Side-chain choices in a minibinder against a DUF3806 protein

The starting design is an 81-residue helical minibinder that rests mainly on its first and third helices against the target, a DUF3806 domain-containing protein from Mycobacteriaceae. All structures and binding effects here are computed, not measured.

Target sequence: MRLPARPDPEHAAELAQRAAAGARNVDGIELDYTPASLALVDDILERFREPGSDALAETIFVFGCYIGEVMVRNAGYEWVDTPTELARHLGPLTVYRACTATHASPIWKAFKRVDNGQVDNIAYFYQIFTDTERGD

Starting binder: NINLEEKDLKFKNVEEASIFFIDVYDRLKDLSEEERFEVLVTIAKHSKSKNKILRRALRNFLVQHYSPKDIAEWKEEAKKQ

In silico complex, binder last:
Amino acid sequence: MRLPARPDPEHAAELAQRAAAGARNVDGIELDYTPASLALVDDILERFREPGSDALAETIFVFGCYIGEVMVRNAGYEWVDTPTELARHLGPLTVYRACTATHASPIWKAFKRVDNGQVDNIAYFYQIFTDTERGD
Amino acid sequence: NINLEEKDLKFKNVEEASIFFIDVYDRLKDLSEEERFEVLVTIAKHSKSKNKILRRALRNFLVQHYSPKDIAEWKEEAKKQ
Repeated sequence: MRLPARPDPEHAAELAQRAAAGARNVDGIELDYTPASLALVDDILERFREPGSDALAETIFVFGCYIGEVMVRNAGYEWVDTPTELARHLGPLTVYRACTATHASPIWKAFKRVDNGQVDNIAYFYQIFTDTERGD
Repeated sequence: NINLEEKDLKFKNVEEASIFFIDVYDRLKDLSEEERFEVLVTIAKHSKSKNKILRRALRNFLVQHYSPKDIAEWKEEAKKQ
């Protein structure tokens, strides 16, 4: 998989912007980094199911970064290098929220959305991971 | 079998609990479909635990890796226990 920037905390927002640019240029869709825009991301990811995640891995990755950037801008997350013990199942780049001590992989969720369909929808993932109840 | 007794699921924080569930996730690959269902139902039972660290880590684990439909099914089955 060849990405236009390194998949690390320093470049994650740049990768997210590549997804937003692609949505505008290919689909005529304006992704504005609001939580509501994640419904549009769901629609975009649905169309990737026919080619499949093997064929579109780079594209799905940057849309995963877009979802993560929405979490960063709206829900108190920050991009981090994934702790070693979590990385084998969450990948090397995740978002972290200290108030809930939560690591999440919007990137892996984007791949599951493509592979599994509406049952792995992004809006539900966002709702659960941005719940502000601490330890409850 | 994987030991999922609540008395043995005491963690210092959500990250430590998350690491435990990642290990469980790896071990699910070696189970039959029926055995995997039983383990996931048992895990989902802890969604009602009074242990806040366990509840948070469990919810994060399930939503990161599984669909809402499957999670709901396992939670419903767990209520029968």

Binder helix 1 lies along the target helix bearing Glu85, Leu86, Arg88 and His89. Helix 3 covers a hydrophobic patch formed by target Tyr124, Phe125, Ile128 and Phe129, while the following loop and helix 4 reach target Val119 and Tyr124. Each variant makes substitutions in the best binder so far, the incumbent, and is compared with it.

Problem: Give me a call on Tyr25 to Leu: keep, cut, or indifferent?

Solution: Keep; predicted binding improves greatly. Both side chains rest against target His89 from helix 1, so the smaller, nonaromatic leucine may simply fit better. Binder Arg56 also gains contact with target Thr100. This variant becomes the incumbent.

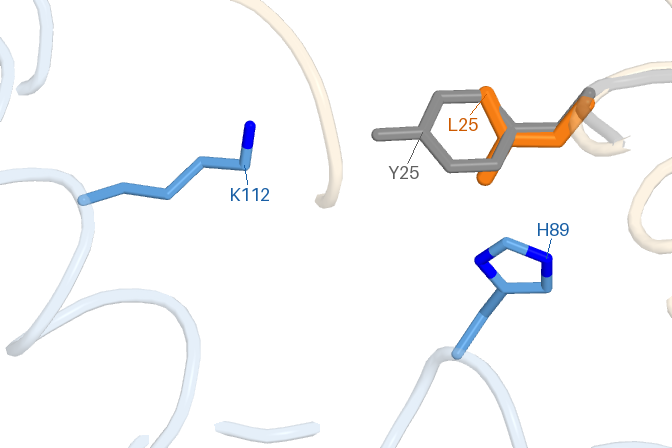
Tyr25 to Leu, with the old side chain in gray, the new in orange, and target His89 and Lys112 in blue. Here and below, any dashes link polar atoms that lie close in one sampled model; only those that persist from model to model count as bonds in the text.

Problem: Is the binder worse than the incumbent after Gln64 to Asp?

Solution: Yes, it is predicted to bind far worse. On helix 3, glutamine nestles against target Leu90, Ser105 and Phe129 and hydrogen-bonds to the Ser105 backbone. Aspartate trades all this for a backbone hydrogen bond to target Lys112. It is probably too short, and its charge ill suited to these largely nonpolar neighbors.

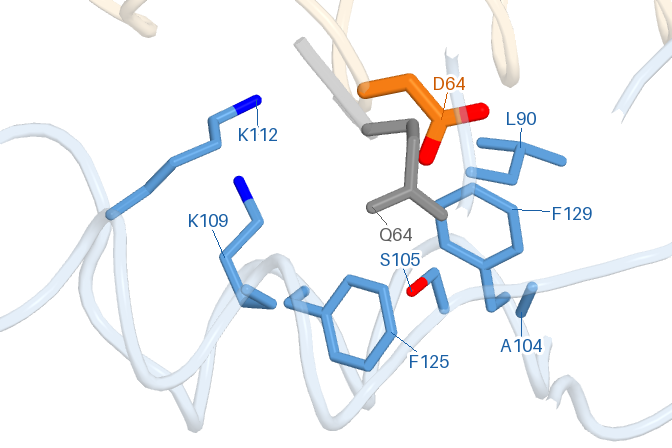
Gln64 to Asp among target Leu90, Ser105, Lys112 and Phe129.

Problem: Is the His65 to Leu variant going to bind the target worse?

Solution: Yes, far worse in the prediction. At the end of helix 3, the His65 backbone hydrogen-bonds to target Lys112, whereas leucine only grazes target His89, Leu90 and Lys112. Binder Val63 also loses contact with target Tyr124 and Phe125, suggesting that the helix sits less well.

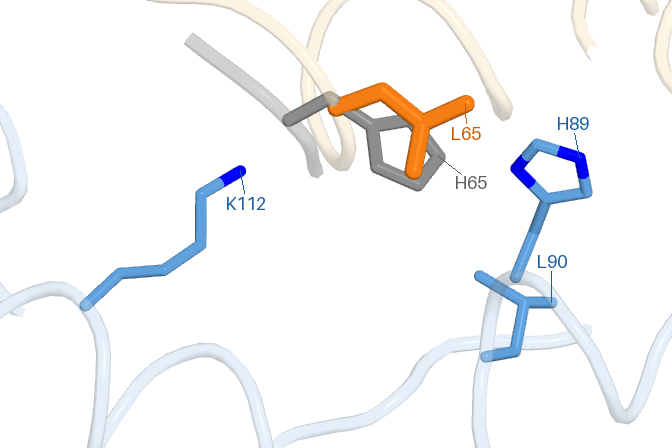
His65 to Leu near target His89, Leu90 and Lys112.

Problem: What is your call on Ile22 to Ala: keep, cut, or indifferent?

Solution: Keep; modelled binding improves. Isoleucine on helix 1 presses against target Leu86 and His89, while alanine instead makes a backbone hydrogen bond to His89. Less bulk may let that histidine settle closer, and binder His65 now touches it too. Ala22 is carried forward.

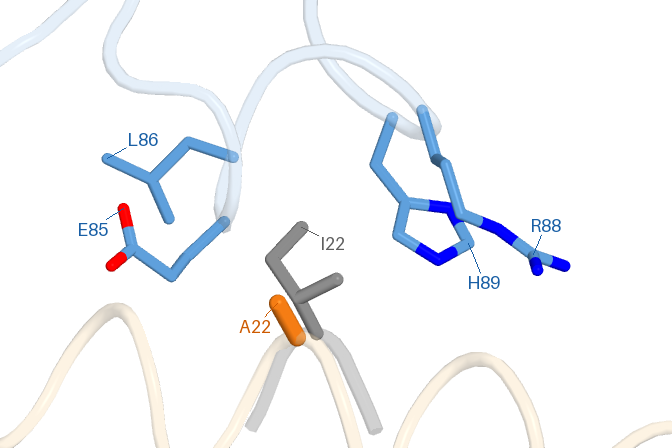
Ile22 to Ala beside target Glu85, Leu86, Arg88 and His89.

Problem: Does Arg59 to Lys make a worse binder than the incumbent?

Solution: No, predicted binding is about the same. Arginine on helix 3 touches target Ile128 and forms a salt bridge with Asp131. Lysine leaves Ile128 but pairs with target Asp131 and Glu133, so either positive side chain seems to serve this acidic loop. Arg59 stays.

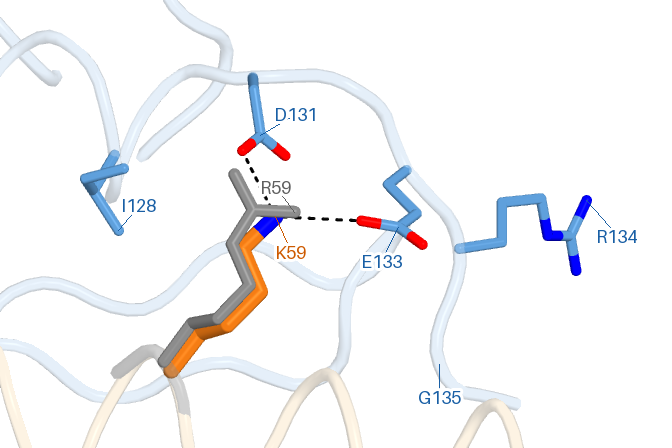
Arg59 to Lys near target Ile128, Asp131 and Glu133.

Problem: Will the Lys52 to Glu variant bind the target worse?

Solution: No, it is expected to bind about equally. This helix 3 lysine only brushes target Arg134, and glutamate finds no lasting partner, which may explain why reversing the charge matters so little. The incumbent stands.

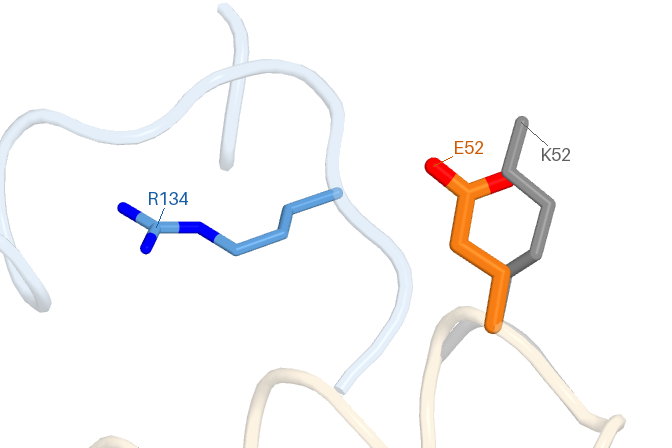
Lys52 to Glu near target Arg134.

Problem: Give me a call on Val63 to Ala with Pro68 to Ile: keep, cut, or indifferent?

Solution: Keep; computed binding improves. On helix 3, alanine retains valine's backbone hydrogen bond to target Lys109 and its contact with Tyr124 and Ile128, but gives up Phe125 and Phe129. On helix 4, isoleucine lies against target Val119 and Tyr124 as proline does, and adds a backbone-to-backbone hydrogen bond with Val119. Proline lacks the amide hydrogen needed to donate such a bond, a plausible explanation, though neither substitution is tested alone. Both enter the incumbent.

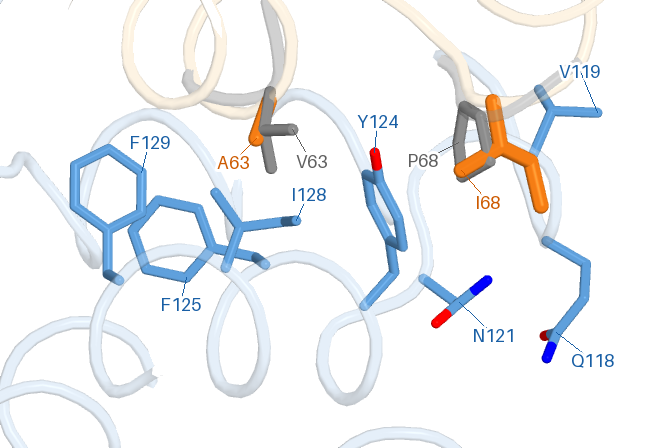
Val63 to Ala and Pro68 to Ile with target Val119, Tyr124, Phe125, Ile128 and Phe129.

Problem: Is the binder worse than the incumbent after His65 to Asp and Trp74 to Tyr?

Solution: Yes, it is modelled to bind far worse. Aspartate keeps the backbone bond to target Lys112 but replaces packing against target His89 with a hydrogen bond. Position 74, on helix 4, has no stable target contact either way. The earlier leucine result points to the loss of histidine, although removing tryptophan could also disturb the binder's fold.

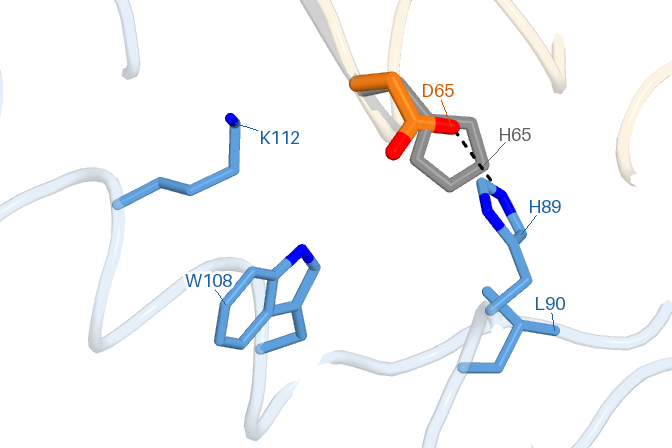
His65 to Asp among target His89, Leu90, Trp108 and Lys112.

Problem: Is the Glu15 to Ala variant going to bind the target worse?

Solution: No, about equally, by prediction. This helix 1 position loses contact with target His103 but keeps its main-chain hydrogen bond with target Ala101, so the glutamate side chain appears to add little. The incumbent is unchanged.

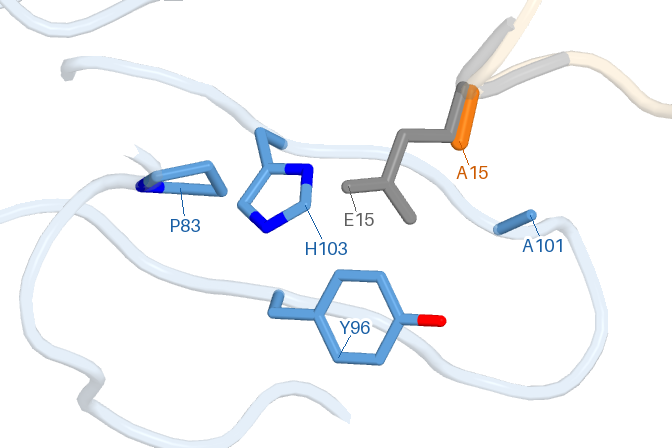
Glu15 to Ala near target Ala101 and His103.

Problem: Keep, cut, or indifferent: Ile19 to Phe with Arg59 to Lys?

Solution: Indifferent; predicted binding is flat. On helix 1, phenylalanine keeps isoleucine's contacts with target Glu85 and Leu86 and also reaches Pro83. Lysine pairs with target Glu133 alone, where arginine now engages Asp131 as well. The changes may each be minor or may cancel, and neither is adopted.

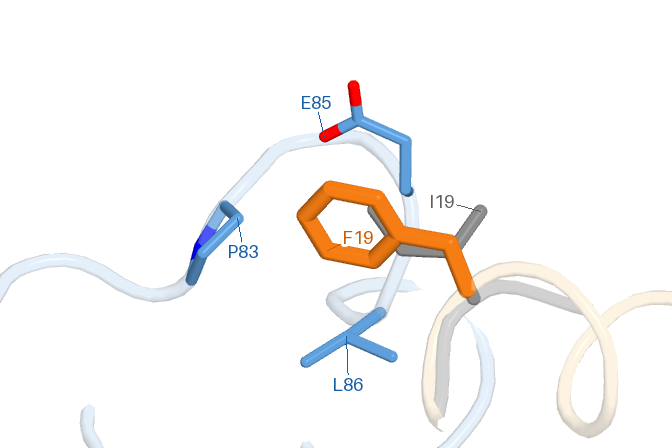
Ile19 to Phe beside target Pro83, Glu85 and Leu86.

Problem: Do Arg56 to Lys and Ser67 to Arg leave the binder worse than the incumbent?

Solution: Yes, computed binding is far worse. On helix 3, lysine keeps arginine's hydrogen bond to the target Ile128 backbone but loses the salt bridges to Asp131 and Glu133. In the binder's loop, position 67 leaves target Val119 for Asn116 and Gln118, and nearby binder His65 loses its bond to target Lys112. Either substitution could be responsible.

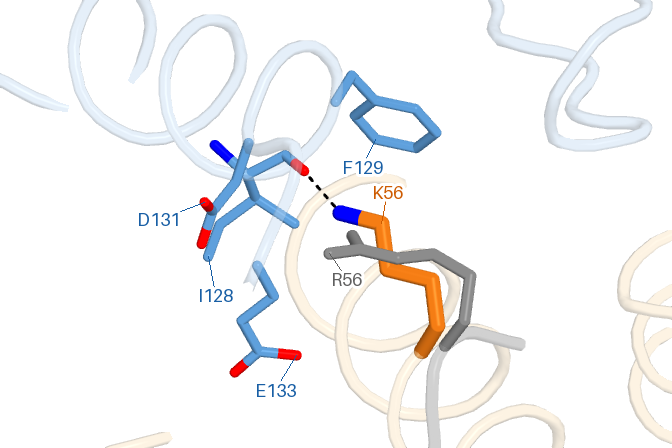
Arg56 to Lys with target Ile128, Phe129, Asp131 and Glu133.

Problem: Will the variant with Arg59 to Lys and Glu73 to Lys bind worse?

Solution: No, about equally in the model. Lys59 gives up target Asp131 but holds the Glu133 salt bridge and touches Ile128. Position 73, on helix 4, has no persistent target contact with either charge. The incumbent stays.

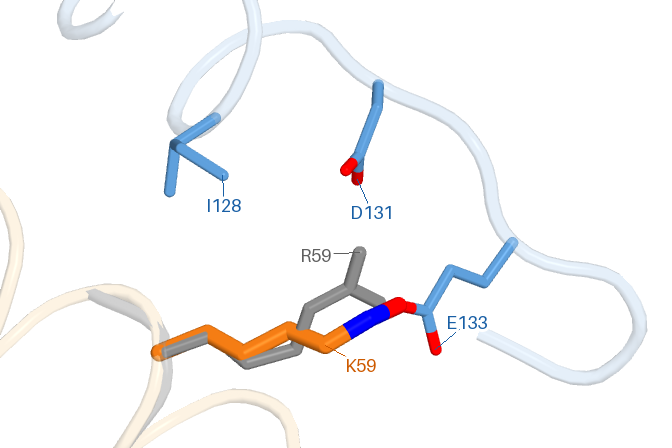
Arg59 to Lys beside target Ile128, Asp131 and Glu133.

Problem: Give me a call on Arg59 to Lys with Ser67 to Gln: keep, cut, or indifferent?

Solution: Cut; predicted binding worsens sharply. Here lysine loses the salt bridges to target Asp131 and Glu133 and rests on Gly135, while glutamine, like serine, touches target Val119. Since Lys59 is tolerated in other variants, suspicion falls on the larger residue at 67, or on the combination.

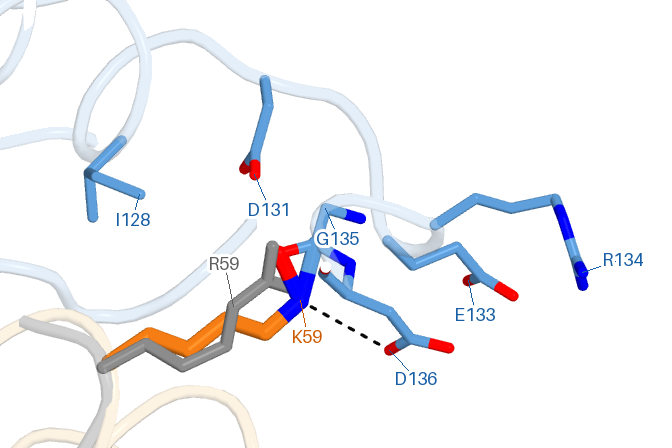
Arg59 to Lys near target Asp131, Glu133 and Gly135.

Problem: Is the binder worse than the incumbent after Asn60 to Leu and Ile71 to Trp?

Solution: Yes, it is expected to bind worse. On helix 3, leucine keeps asparagine's contact with target Phe129 and adds Thr102 and Ile128. Position 71, on helix 4, only skims target Tyr124 before and after. Binder Arg56 comes close to target Arg97, a possible repulsion, but the contacts do not single out either substitution.

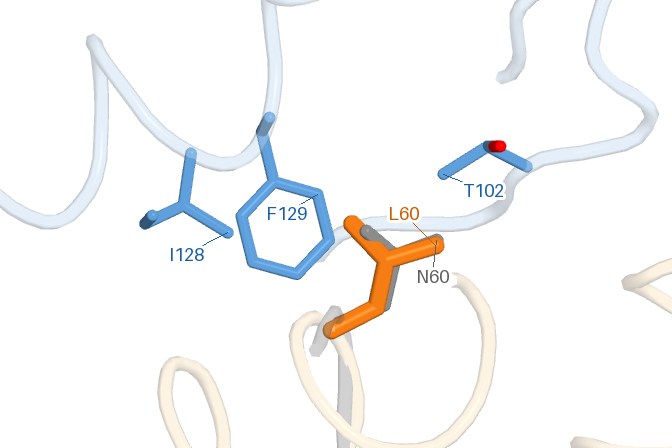
Asn60 to Leu with target Thr102, Ile128 and Phe129.

Problem: Is the Leu58 to Ala variant going to bind the target worse?

Solution: No, about equally, as computed. Neither residue at this helix 3 position is in regular contact with the target, which fits the lack of effect. Leu58 remains.

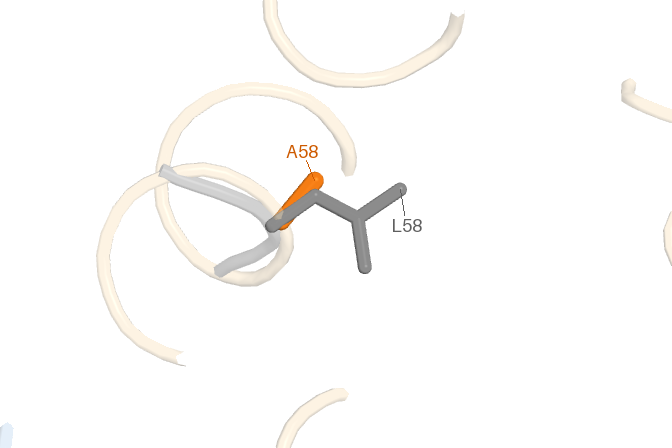
Leu58 to Ala, with no target residue near enough to draw.

Problem: What is your call on Tyr66 to His: keep, cut, or indifferent?

Solution: Cut; modelled binding worsens greatly. This loop tyrosine only grazes target Lys109 and Asp120, as does histidine, which also brushes Lys112. Farther away, binder Asn13 loses target Ala101, and binder Arg59 loses target Glu133. The local contacts do not explain so large a drop; tyrosine may help shape the loop.

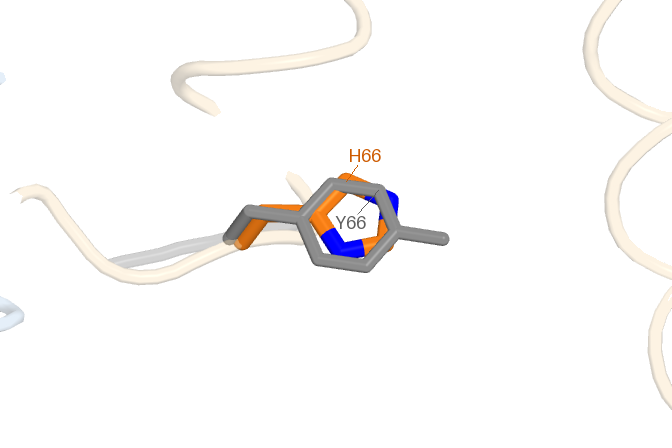
Tyr66 to His, with no target residue within drawing range.

Problem: Does Glu15 to Leu make a worse binder than the incumbent?

Solution: No, it is predicted to bind about the same. Leucine loses the main-chain bond with target Ala101 and makes only glancing contact with target Pro83, Leu86 and His103. Even that bond therefore seems dispensable. Glu15 stays.

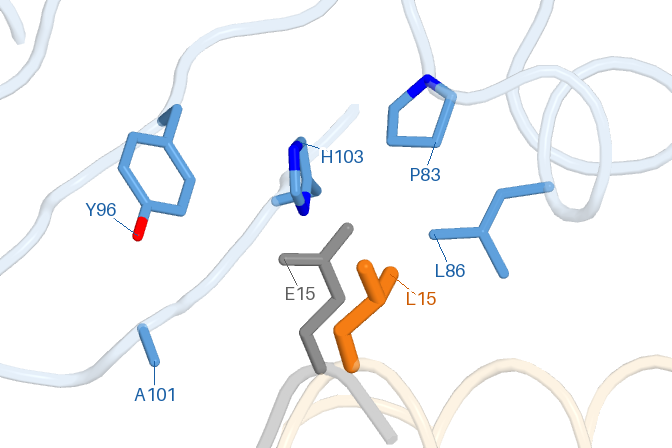
Glu15 to Leu near target Pro83, Leu86, Ala101 and His103.

The best design overall combines Ile22 to Ala, Tyr25 to Leu, Val63 to Ala and Pro68 to Ile. It is predicted to bind far better than the start, with a confidently modelled interface.

Final binder: NINLEEKDLKFKNVEEASIFFADVLDRLKDLSEEERFEVLVTIAKHSKSKNKILRRALRNFLAQHYSIKDIAEWKEEAKKQ

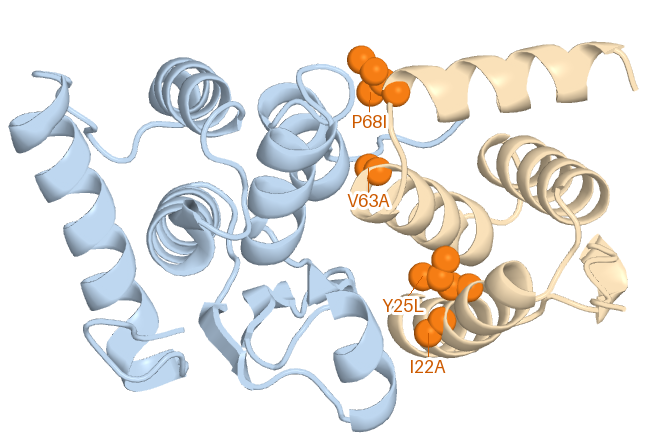
The final complex, with the target in pale blue, the binder in pale orange, and side chains that differ from the start as orange spheres.

Around target His89, the predictions favor modest nonpolar side chains, binder Ala22 and Leu25, alongside Asp26, which pairs with target Arg88. On the hydrophobic patch and target Val119, they favor binder Ala63 and Ile68 together, a small residue and a larger aliphatic one with a free backbone amide. The target's acidic Asp131 and Glu133 are met by binder arginines 55, 56 and 59, with lysine usually tolerated at 59.

The most sensitive stretch of the binder appears to be 64 to 67. The predictions favor a long, neutral hydrogen-bonding glutamine at 64, histidine at 65, tyrosine at 66 and, less certainly, a small serine at 67. They argue against aspartate at 64, leucine at 65 and histidine at 66. On the evidence of paired substitutions only, they also discourage aspartate at 65, long side chains at 67, and leucine at 60 combined with tryptophan at 71. The substitutions tried at binder positions 15, 19, 52, 58 and 73 offer no predicted gain.